User: A phenylalanine sits in a loop of this target, beside a helix studded with glycine and alanine. What protein is this, and what binder do we start from?

Expert: It is the association-like domain of a gammaproteobacterial protein annotated as containing a calcium/calmodulin-dependent protein kinase II association domain. The binder is a helical minibinder of 84 residues. All structures and binding effects here are computed by a model, not measured.

User: These are the sequences.

Target: MTPENVIEKWADYFNAGDLEGITSLYHRDSTLLPTFLPKLLSSKEQISGYFVAAIEGKASIEVNVGQSIKKVISEDAYLMTGSYVFCLPSKGEEKYESWYSFLIDLSVDSPIRHHHSSRVPFDFDLSH

Starting binder: SDEEAIEEFVEVFLIVLMFNNFQGDNSRDSLYRMASIALRLYPGIEISEEAMREFVDEVYDNYKQYSDYDELKDFVLDLFRRVQ

A model of the two together, with the target as the first chain:
């Protein structure tokens, strides 16, 4: 399994509304800084609760993992960084370009050790 | 402990509530469904379906009056203990 494949599975589970699938990718000691909640999630139960709400709202994600920047941390550990776009249908189909960092450990079955997801803070538009 | 599990459930429920509130298109039934899924993470908590519905209904009707996280948490925790 590759770190790119972990992110692809994450996106596939998210878009399918597969709560068990997406939570299975997170290590029991993992942390998540979520895009839409001002709270560090520090247990698998807290992370599950966040995705319960995302799935109920039918949130979706667009990601091109081929554009991710990969840094080798150790033999089986990678820092993957990039951007993806969330769509929240219940907020009028708004799209939220966001940055991600995934700390991925391929030596374990639940490879996500840390996930930081944050909204891009403003449009890079200098015309106004 | 049972009390520890209830406190952990309430933390998870608040995560559900806050993100659901951010999304803006919720209902009592949606909140109940999500709360029920969250409750399954804590199989040692015993609460009747009727009490769980009462809990969710009271949260749904009242949560927006709280602007402070700790006050909301206290309200939700006290309510859960009362209906259980």
């Amino acid at each position: 399994m590759t770190p790119e494949n972990v992110i692809e599975k994450w996106a596939d589970y998210f878009n399918a509304g597969d709560l068990e699938g997406i939570t299975s990718l997170y290590h029991r000691d993992s942390t998540l800084l979520p895009t839409f909640l001002p709270k560090l999630l520090s247990s698998k139960e807290q992370i599950s609760g966040y995705f319960v709400a995302a799935i109920e709202g039918k949130a979706s994600i667009e990601v091109n993992v081929g554009q991710s920047i990969k840094k080798v941390i150790s033999e089986d550990a990678y820092l993957m960084t990039g951007s993806y776009v969330f769509c929240l249908p219940s907020k009028g189909e708004e799209k939220y370009e966001s940055w991600y960092s995934f700390l991925i450990d391929l030596s374990v079955d639940s490879p996500i050790r840390h996930h930081h997801s944050s909204r891009v803070p403003f449009d890079f538009d200098l015309s106004h | 402990s049972d009390e520890e599990a209830i406190e952990e459930f309430v933390e998870v429920f608040l995560i559900v509530l806050m993100f659901n509130n951010f999304q803006g298109d919720n209902s009592r039934d949606s909140l109940y469904r999500m709360a029920s899924i969250a409750l399954r993470l804590y199989p040692g908590i015993e609460i009747s379906e009727e009490a769980m519905r009462e809990f969710v209904d009271e949260v749904y009707d009242n949560y927006k009056q709280y602007s402070d996280y700790d006050e909301l948490k206290d309200f939700v925790l006290d309510l859960f203990r009362r209906v259980q």

Each step makes replacements in the incumbent, the best binder so far. What comes of Phe22 to Tyr, Gln23 to Met and Met34 to Leu?

Expert: A large predicted loss. In the binder's first helix, Tyr22 keeps the old contacts, but Met23 cannot make glutamine's hydrogen bond to the backbone of target Ala53. In the second helix, Leu34 lets go of target Val52 and Ala53, and Ser30 loses target Glu56. That helix seems to loosen.

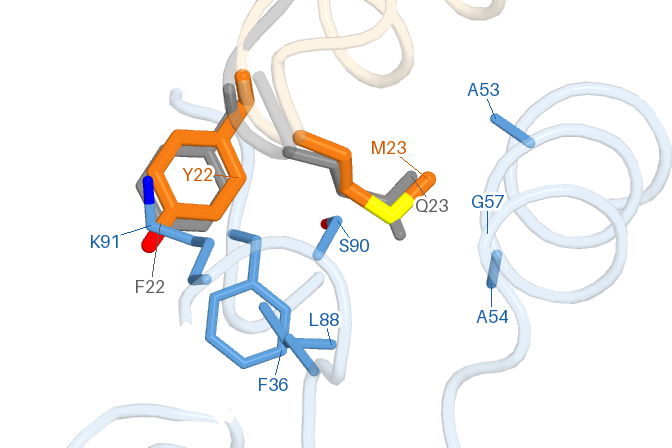
Phe22 to Tyr and Gln23 to Met near target Phe36, Ala53 and Lys91, with old side chains gray, new ones orange and target residues blue. Dashes in these pictures mark polar contacts in a single prediction; the discussion ignores those that don't recur across predictions.

User: What about Phe19 to Glu, Leu41 to Phe and Tyr42 to Gln?

Expert: Binding is far less likely, by the model, which finds no reliable placement. The binder's Phe19, in the first helix, lies against target Phe36, Tyr50, Ala53 and Ala54, and a charge probably suits that nonpolar patch poorly. The other replacements, both beside target Glu45, may contribute.

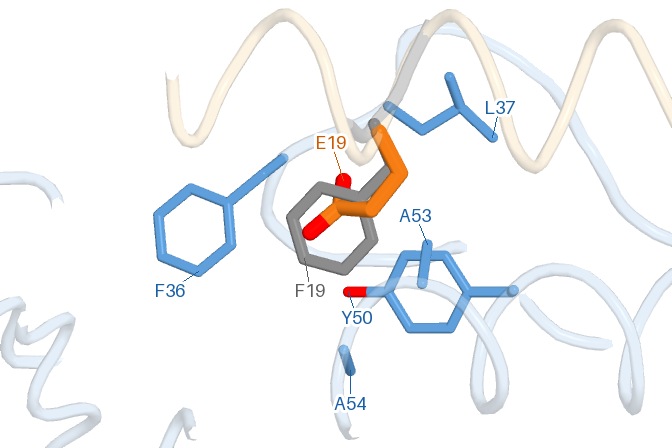
Phe19 to Glu, with target Phe36, Tyr50, Ala53 and Ala54.

User: And Ile15 to Val, Val16 to Ala, Phe19 to Tyr and Ile37 to Leu?

Expert: A predicted gain, and this becomes the incumbent. Val15 gives up target Lys39, Leu41 and Tyr50, keeping Gln46 and adding Gly49. Ala16 meets target Val52 and Ala53 as well as Gly49, Tyr19 keeps most of the old ring's contacts, and Leu37 trades target Val52 for Glu56. Smaller side chains may let the helices nestle together, even though binder Glu11 loses its salt bridge to target Lys39. No single replacement can be credited.

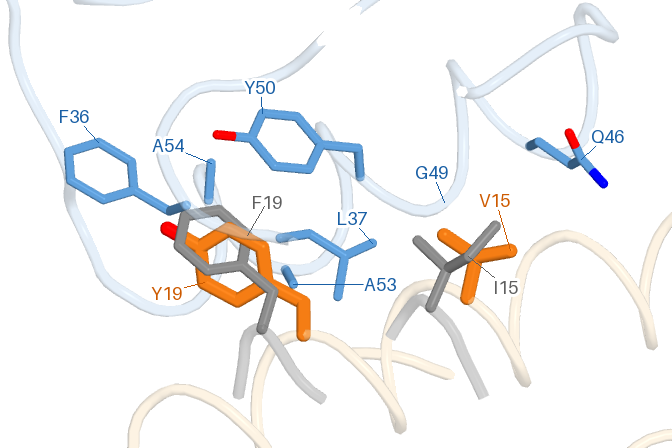
Phe19 to Tyr and Ile15 to Val, with target Phe36, Gln46, Gly49 and Tyr50.

User: How do Ala16 to Trp, Leu37 to Met and Ala38 to Val fare?

Expert: The predicted loss is large, with no dependable bound arrangement. The binder's Ala16 sits against target Gly49, Val52 and Ala53, where tryptophan probably cannot fit. Added bulk at binder position 38, near target Val52, could compound the crowding.

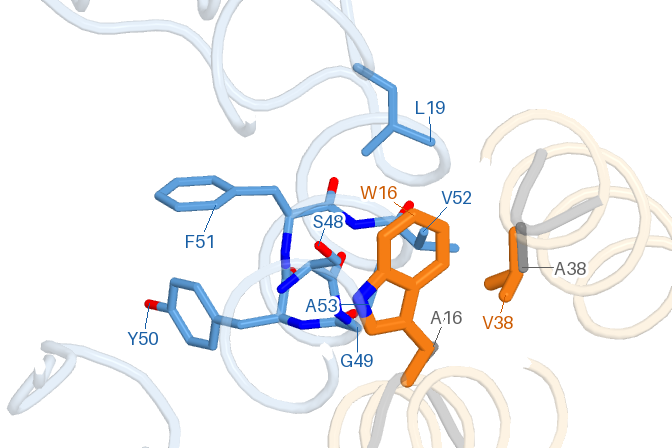
Ala16 to Trp and Ala38 to Val, overlaid on the earlier pose, with target Gly49, Val52 and Ala53.

User: Take Gln23 to Val, Ser30 to Tyr, Met34 to Asn and Arg40 to Gln.

Expert: By the model, that is much less likely to bind. In this incumbent Gln23 hydrogen-bonds to the backbone of target Phe36, which valine's side chain cannot do. Along the second helix, polar Asn34 loses target Ala53 and Glu56, neutral Gln40 forfeits a salt bridge to target Glu20, and Tyr30 only grazes target Glu56. These costs may add up.

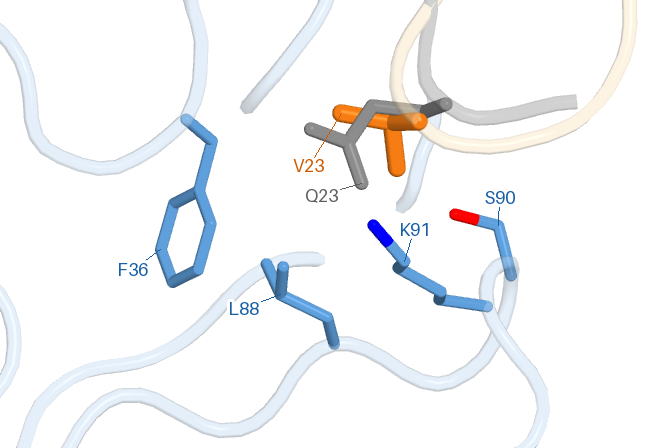
Gln23 to Val, with target Phe36 and Lys91.

User: What happens with Val15 to Ile, Phe22 to Tyr, Met34 to Ala and Gln84 to Arg?

Expert: The prediction is about level, so the incumbent stays. Ile15 regains target Lys39, Leu41 and Tyr50, while Ala34 gives up most of methionine's contact, so the effects may cancel. Tyr22 rests on target Phe36, Leu37 and Pro38 as phenylalanine does. Arg84, at the binder's tail, has no lasting partner on the target.

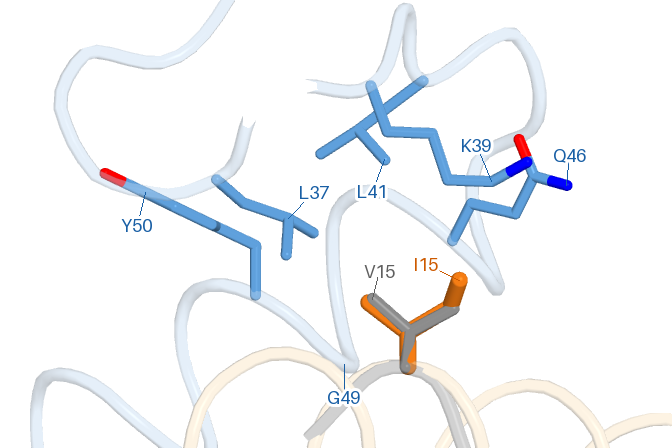
Val15 to Ile, with target Lys39, Leu41, Gln46, Gly49 and Tyr50.

User: And Phe22 to Tyr, Gln23 to Met, Met34 to Leu and Val76 to Thr?

Expert: No real predicted change. Tyr22 keeps its neighbors, Met23 lies against target Phe36 and Lys91, and Thr76, in the fourth helix, is off the interface. Leu34 now retains target Val52, Ala53 and Glu56. The three interface replacements are those of the first step, so their effect appears to depend on the surrounding design.

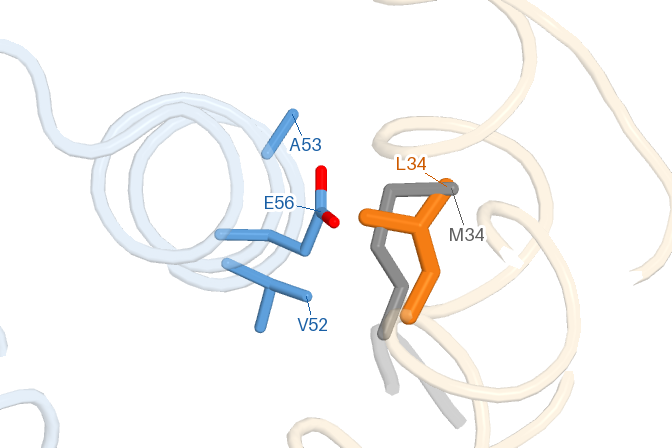
Met34 to Leu, with target Val52, Ala53 and Glu56.

User: How about Ala16 to Met, Gln23 to Asn and Met34 to Leu?

Expert: This brings a large predicted loss. Met16 loses target Ala53, and Leu34 keeps only target Glu56. The shorter Asn23 bonds to target Ser90 instead of Phe36 and Lys91. Methionine may be propping the helices apart, although it is not tested alone.

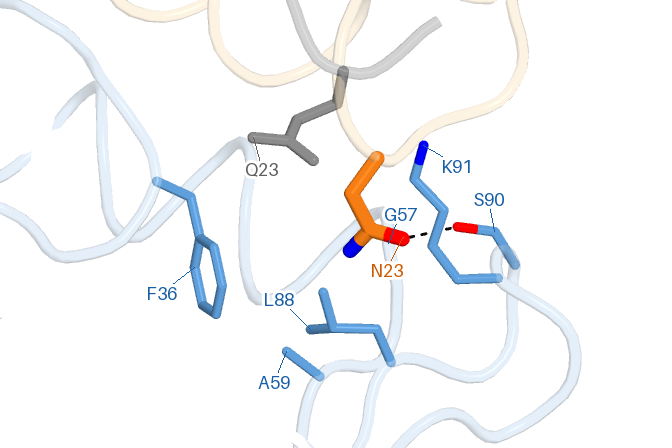
Gln23 to Asn, with target Phe36, Leu88, Ser90 and Lys91.

User: What do Ala16 to Thr, Asn20 to Tyr and Leu41 to Asn do?

Expert: They make binding far less likely, by the model. The binder shifts, and Thr16 exchanges alanine's snug fit for a hydrogen bond to the backbone of target Gly49. Tyr20, in the first helix, finds no stable partner. Asn41 leaves target Leu19 and Glu20 for Glu45, plausibly removing a nonpolar anchor at the end of the second helix.

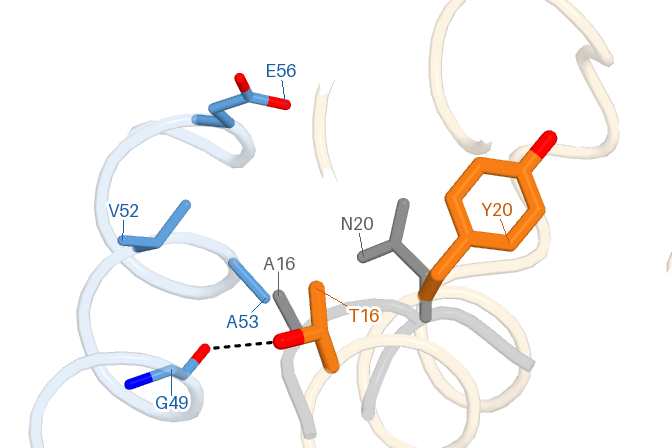
Ala16 to Thr and Asn20 to Tyr, with target Gly49, Val52, Ala53 and Glu56.

User: Consider Glu8 to Gly, Phe22 to Tyr and Gln23 to Met.

Expert: Predicted binding is essentially unchanged. Gly8, early in the first helix, removes a negative charge near target Glu45, but also most of the contact, and glycine tends to weaken helices. Tyr22 and Met23 again lie against target Phe36, suggesting that glutamine's hydrogen bond is dispensable here.

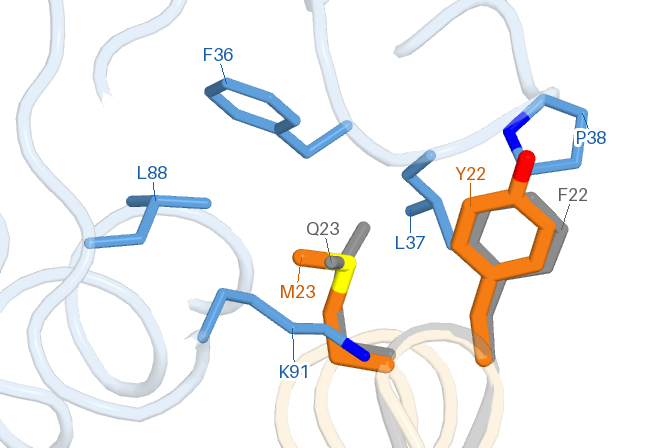
Phe22 to Tyr and Gln23 to Met, with target Phe36, Leu37, Pro38 and Lys91.

User: And Gln23 to Arg, Arg33 to Tyr and Tyr42 to Phe?

Expert: The model predicts a large loss and cannot place the binder convincingly. Tyrosine cannot sustain the salt bridge from the second helix's Arg33 to target Glu56, and Arg23 would bring a positive charge near target Lys91. Either could matter, whereas binder Tyr42, in a loop, only brushes target Glu45.

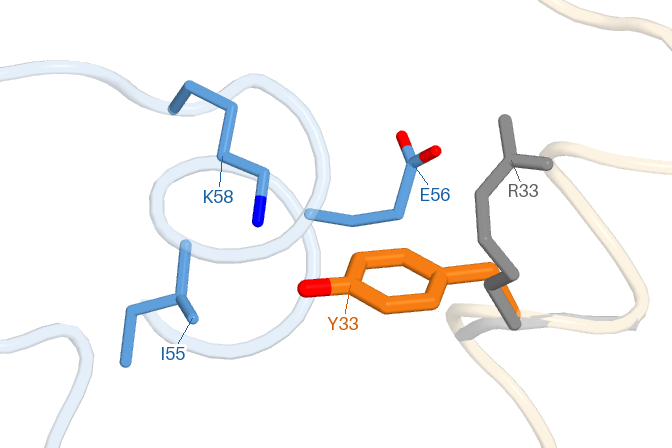
Arg33 to Tyr, overlaid on the earlier pose, with target Ile55, Glu56 and Lys58.

User: What of Phe22 to Tyr, Met34 to Leu and Tyr42 to Phe?

Expert: That is about as likely to bind as the incumbent, by the model. Tyr22 and Leu34 preserve the old contacts with similar chemistry, and Phe42 loses only a marginal touch on target Glu45. This points toward the other two replacements as the trouble in the previous step.

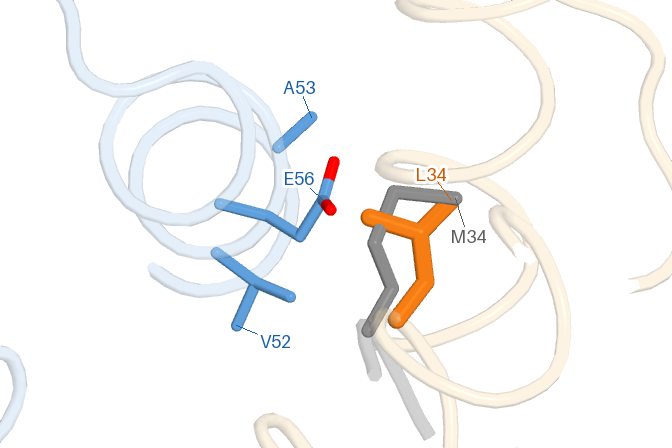
Met34 to Leu, with target Val52, Ala53 and Glu56.

User: How do Val12 to Ala, Phe22 to Tyr and Val56 to Ala turn out?

Expert: The design is more likely to bind, by the model, and all three carry into a new incumbent. Ala12, in the first helix, only skims target Glu45, Ser48 and Gly49, which valine presses against. Binder Val15 gains target Tyr50, and binder Tyr19 gains target Ala54, perhaps because the helix settles. Tyr22 keeps target Phe36 and Pro38 but loses Leu37, and binder Ala56, in the third helix, is off the interface. The contacts do not fully explain the gain.

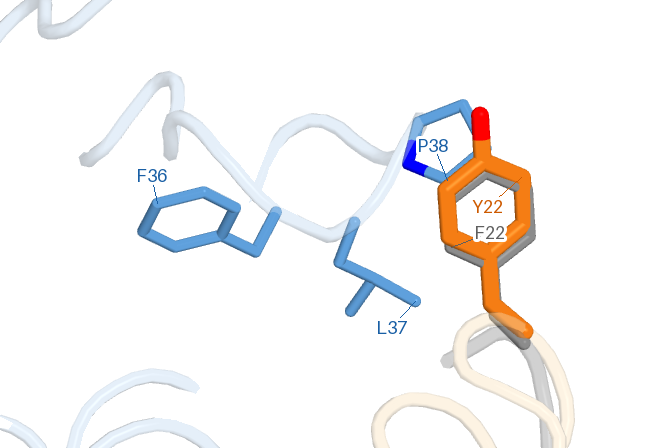
Phe22 to Tyr, with target Phe36, Leu37 and Pro38.

User: What follows from Ala16 to Met, Met18 to Leu, Arg33 to Phe and Leu37 to Arg?

Expert: A large loss is predicted. Phe33 drops the salt bridge to target Glu56. Arg37 restores one, but abandons leucine's nonpolar contacts with target Leu19 and Ile55. In the first helix, Leu18 largely releases target Lys39, and Met16 again loses target Ala53. Relocating the charge seems not to make up for all this.

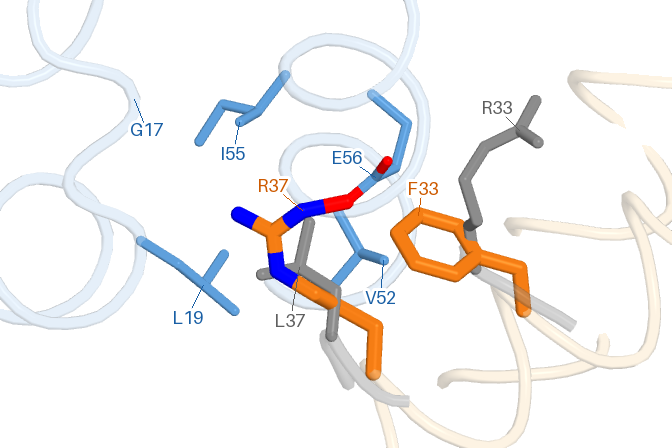
Leu37 to Arg and Arg33 to Phe, with target Leu19, Val52, Ile55 and Glu56.

User: And Glu8 to Asp, Ala38 to Ser and Leu41 to Met?

Expert: Binding is less likely, by the model. Asp8 keeps the like charge beside target Glu45. Met41 holds target Leu19 and Glu20 and adds Thr23, but Ser38 largely loses target Val52. A hydroxyl may suit that nonpolar neighbor less well than alanine's methyl.

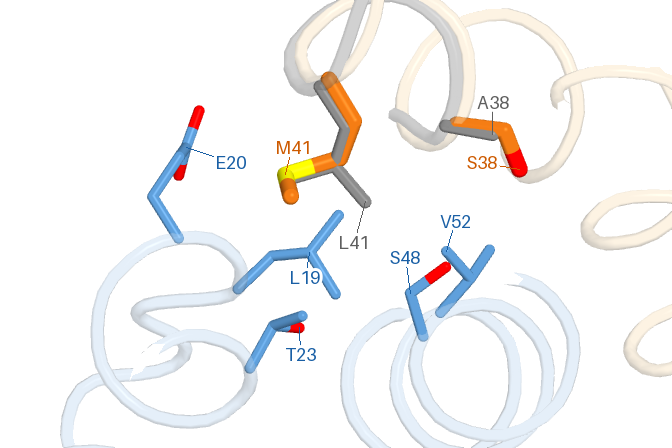
Leu41 to Met and Ala38 to Ser, with target Leu19, Glu20, Thr23 and Val52.

User: What about Ala12 to Ser, Val15 to Ile, Tyr19 to His and Leu37 to Phe?

Expert: It is a large predicted loss, and no trustworthy complex emerges. His19 offers a smaller, more polar ring to the patch around target Phe36 and Tyr50, while Phe37 may crowd target Val52 and Ile55. Ser12 and Ile15 add bulk near target Gly49. The cause cannot be singled out.

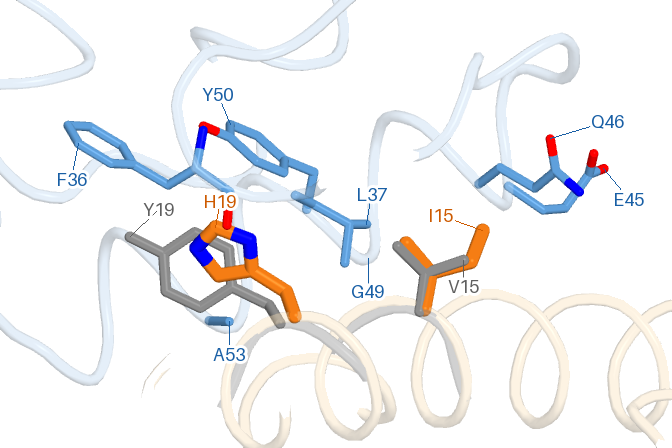
Tyr19 to His and Val15 to Ile, overlaid on the earlier pose, with target Phe36, Gly49, Tyr50 and Ala53.

User: Which design comes out best?

Expert: The incumbent from the thirteenth step, which also carries the third step's replacements. It shows a large predicted gain over the start, with a confidently modelled interface.

Final binder: SDEEAIEEFVEAFLVALMYNNYQGDNSRDSLYRMASLALRLYPGIEISEEAMREFADEVYDNYKQYSDYDELKDFVLDLFRRVQ

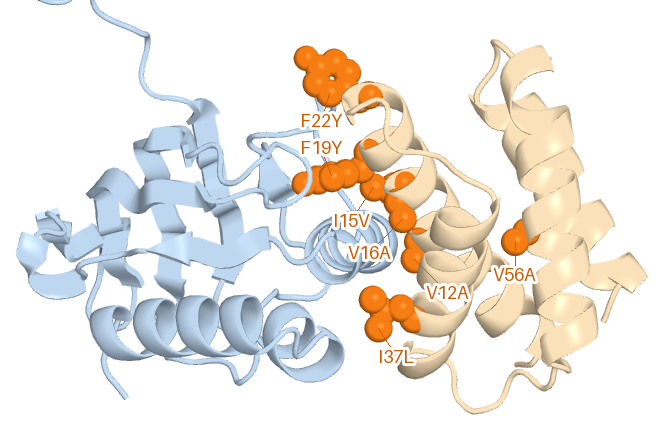
The final complex, with the target pale blue, the binder pale orange and side chains that differ from the start as orange spheres.

User: So what does this target want from a binder?

Expert: The predictions favor two helices fitted closely against the target helix running from Glu45 to Glu56, though grouped replacements make each preference an inference.

On the binder's first helix, they favor alanine at 12 and 16 and valine or isoleucine at 15, around target Gly49. Tyrosine or phenylalanine at 19 and 22 covers the patch around target Phe36, with glutamine, or in some settings methionine, at 23.

On the second helix, they favor nonpolar Met34, Leu37, Ala38 and Leu41 over the surface formed by target Leu19, Val52 and Ile55, with position 34 the most forgiving. Binder Arg33 and Arg40 flank this group, pairing with target Glu56 and Glu20.

The things to avoid are bulk at binder position 16, glutamate or histidine at 19, polar side chains in the second helix's nonpolar group, and removal of the flanking arginines. Each appears only in designs with a predicted loss.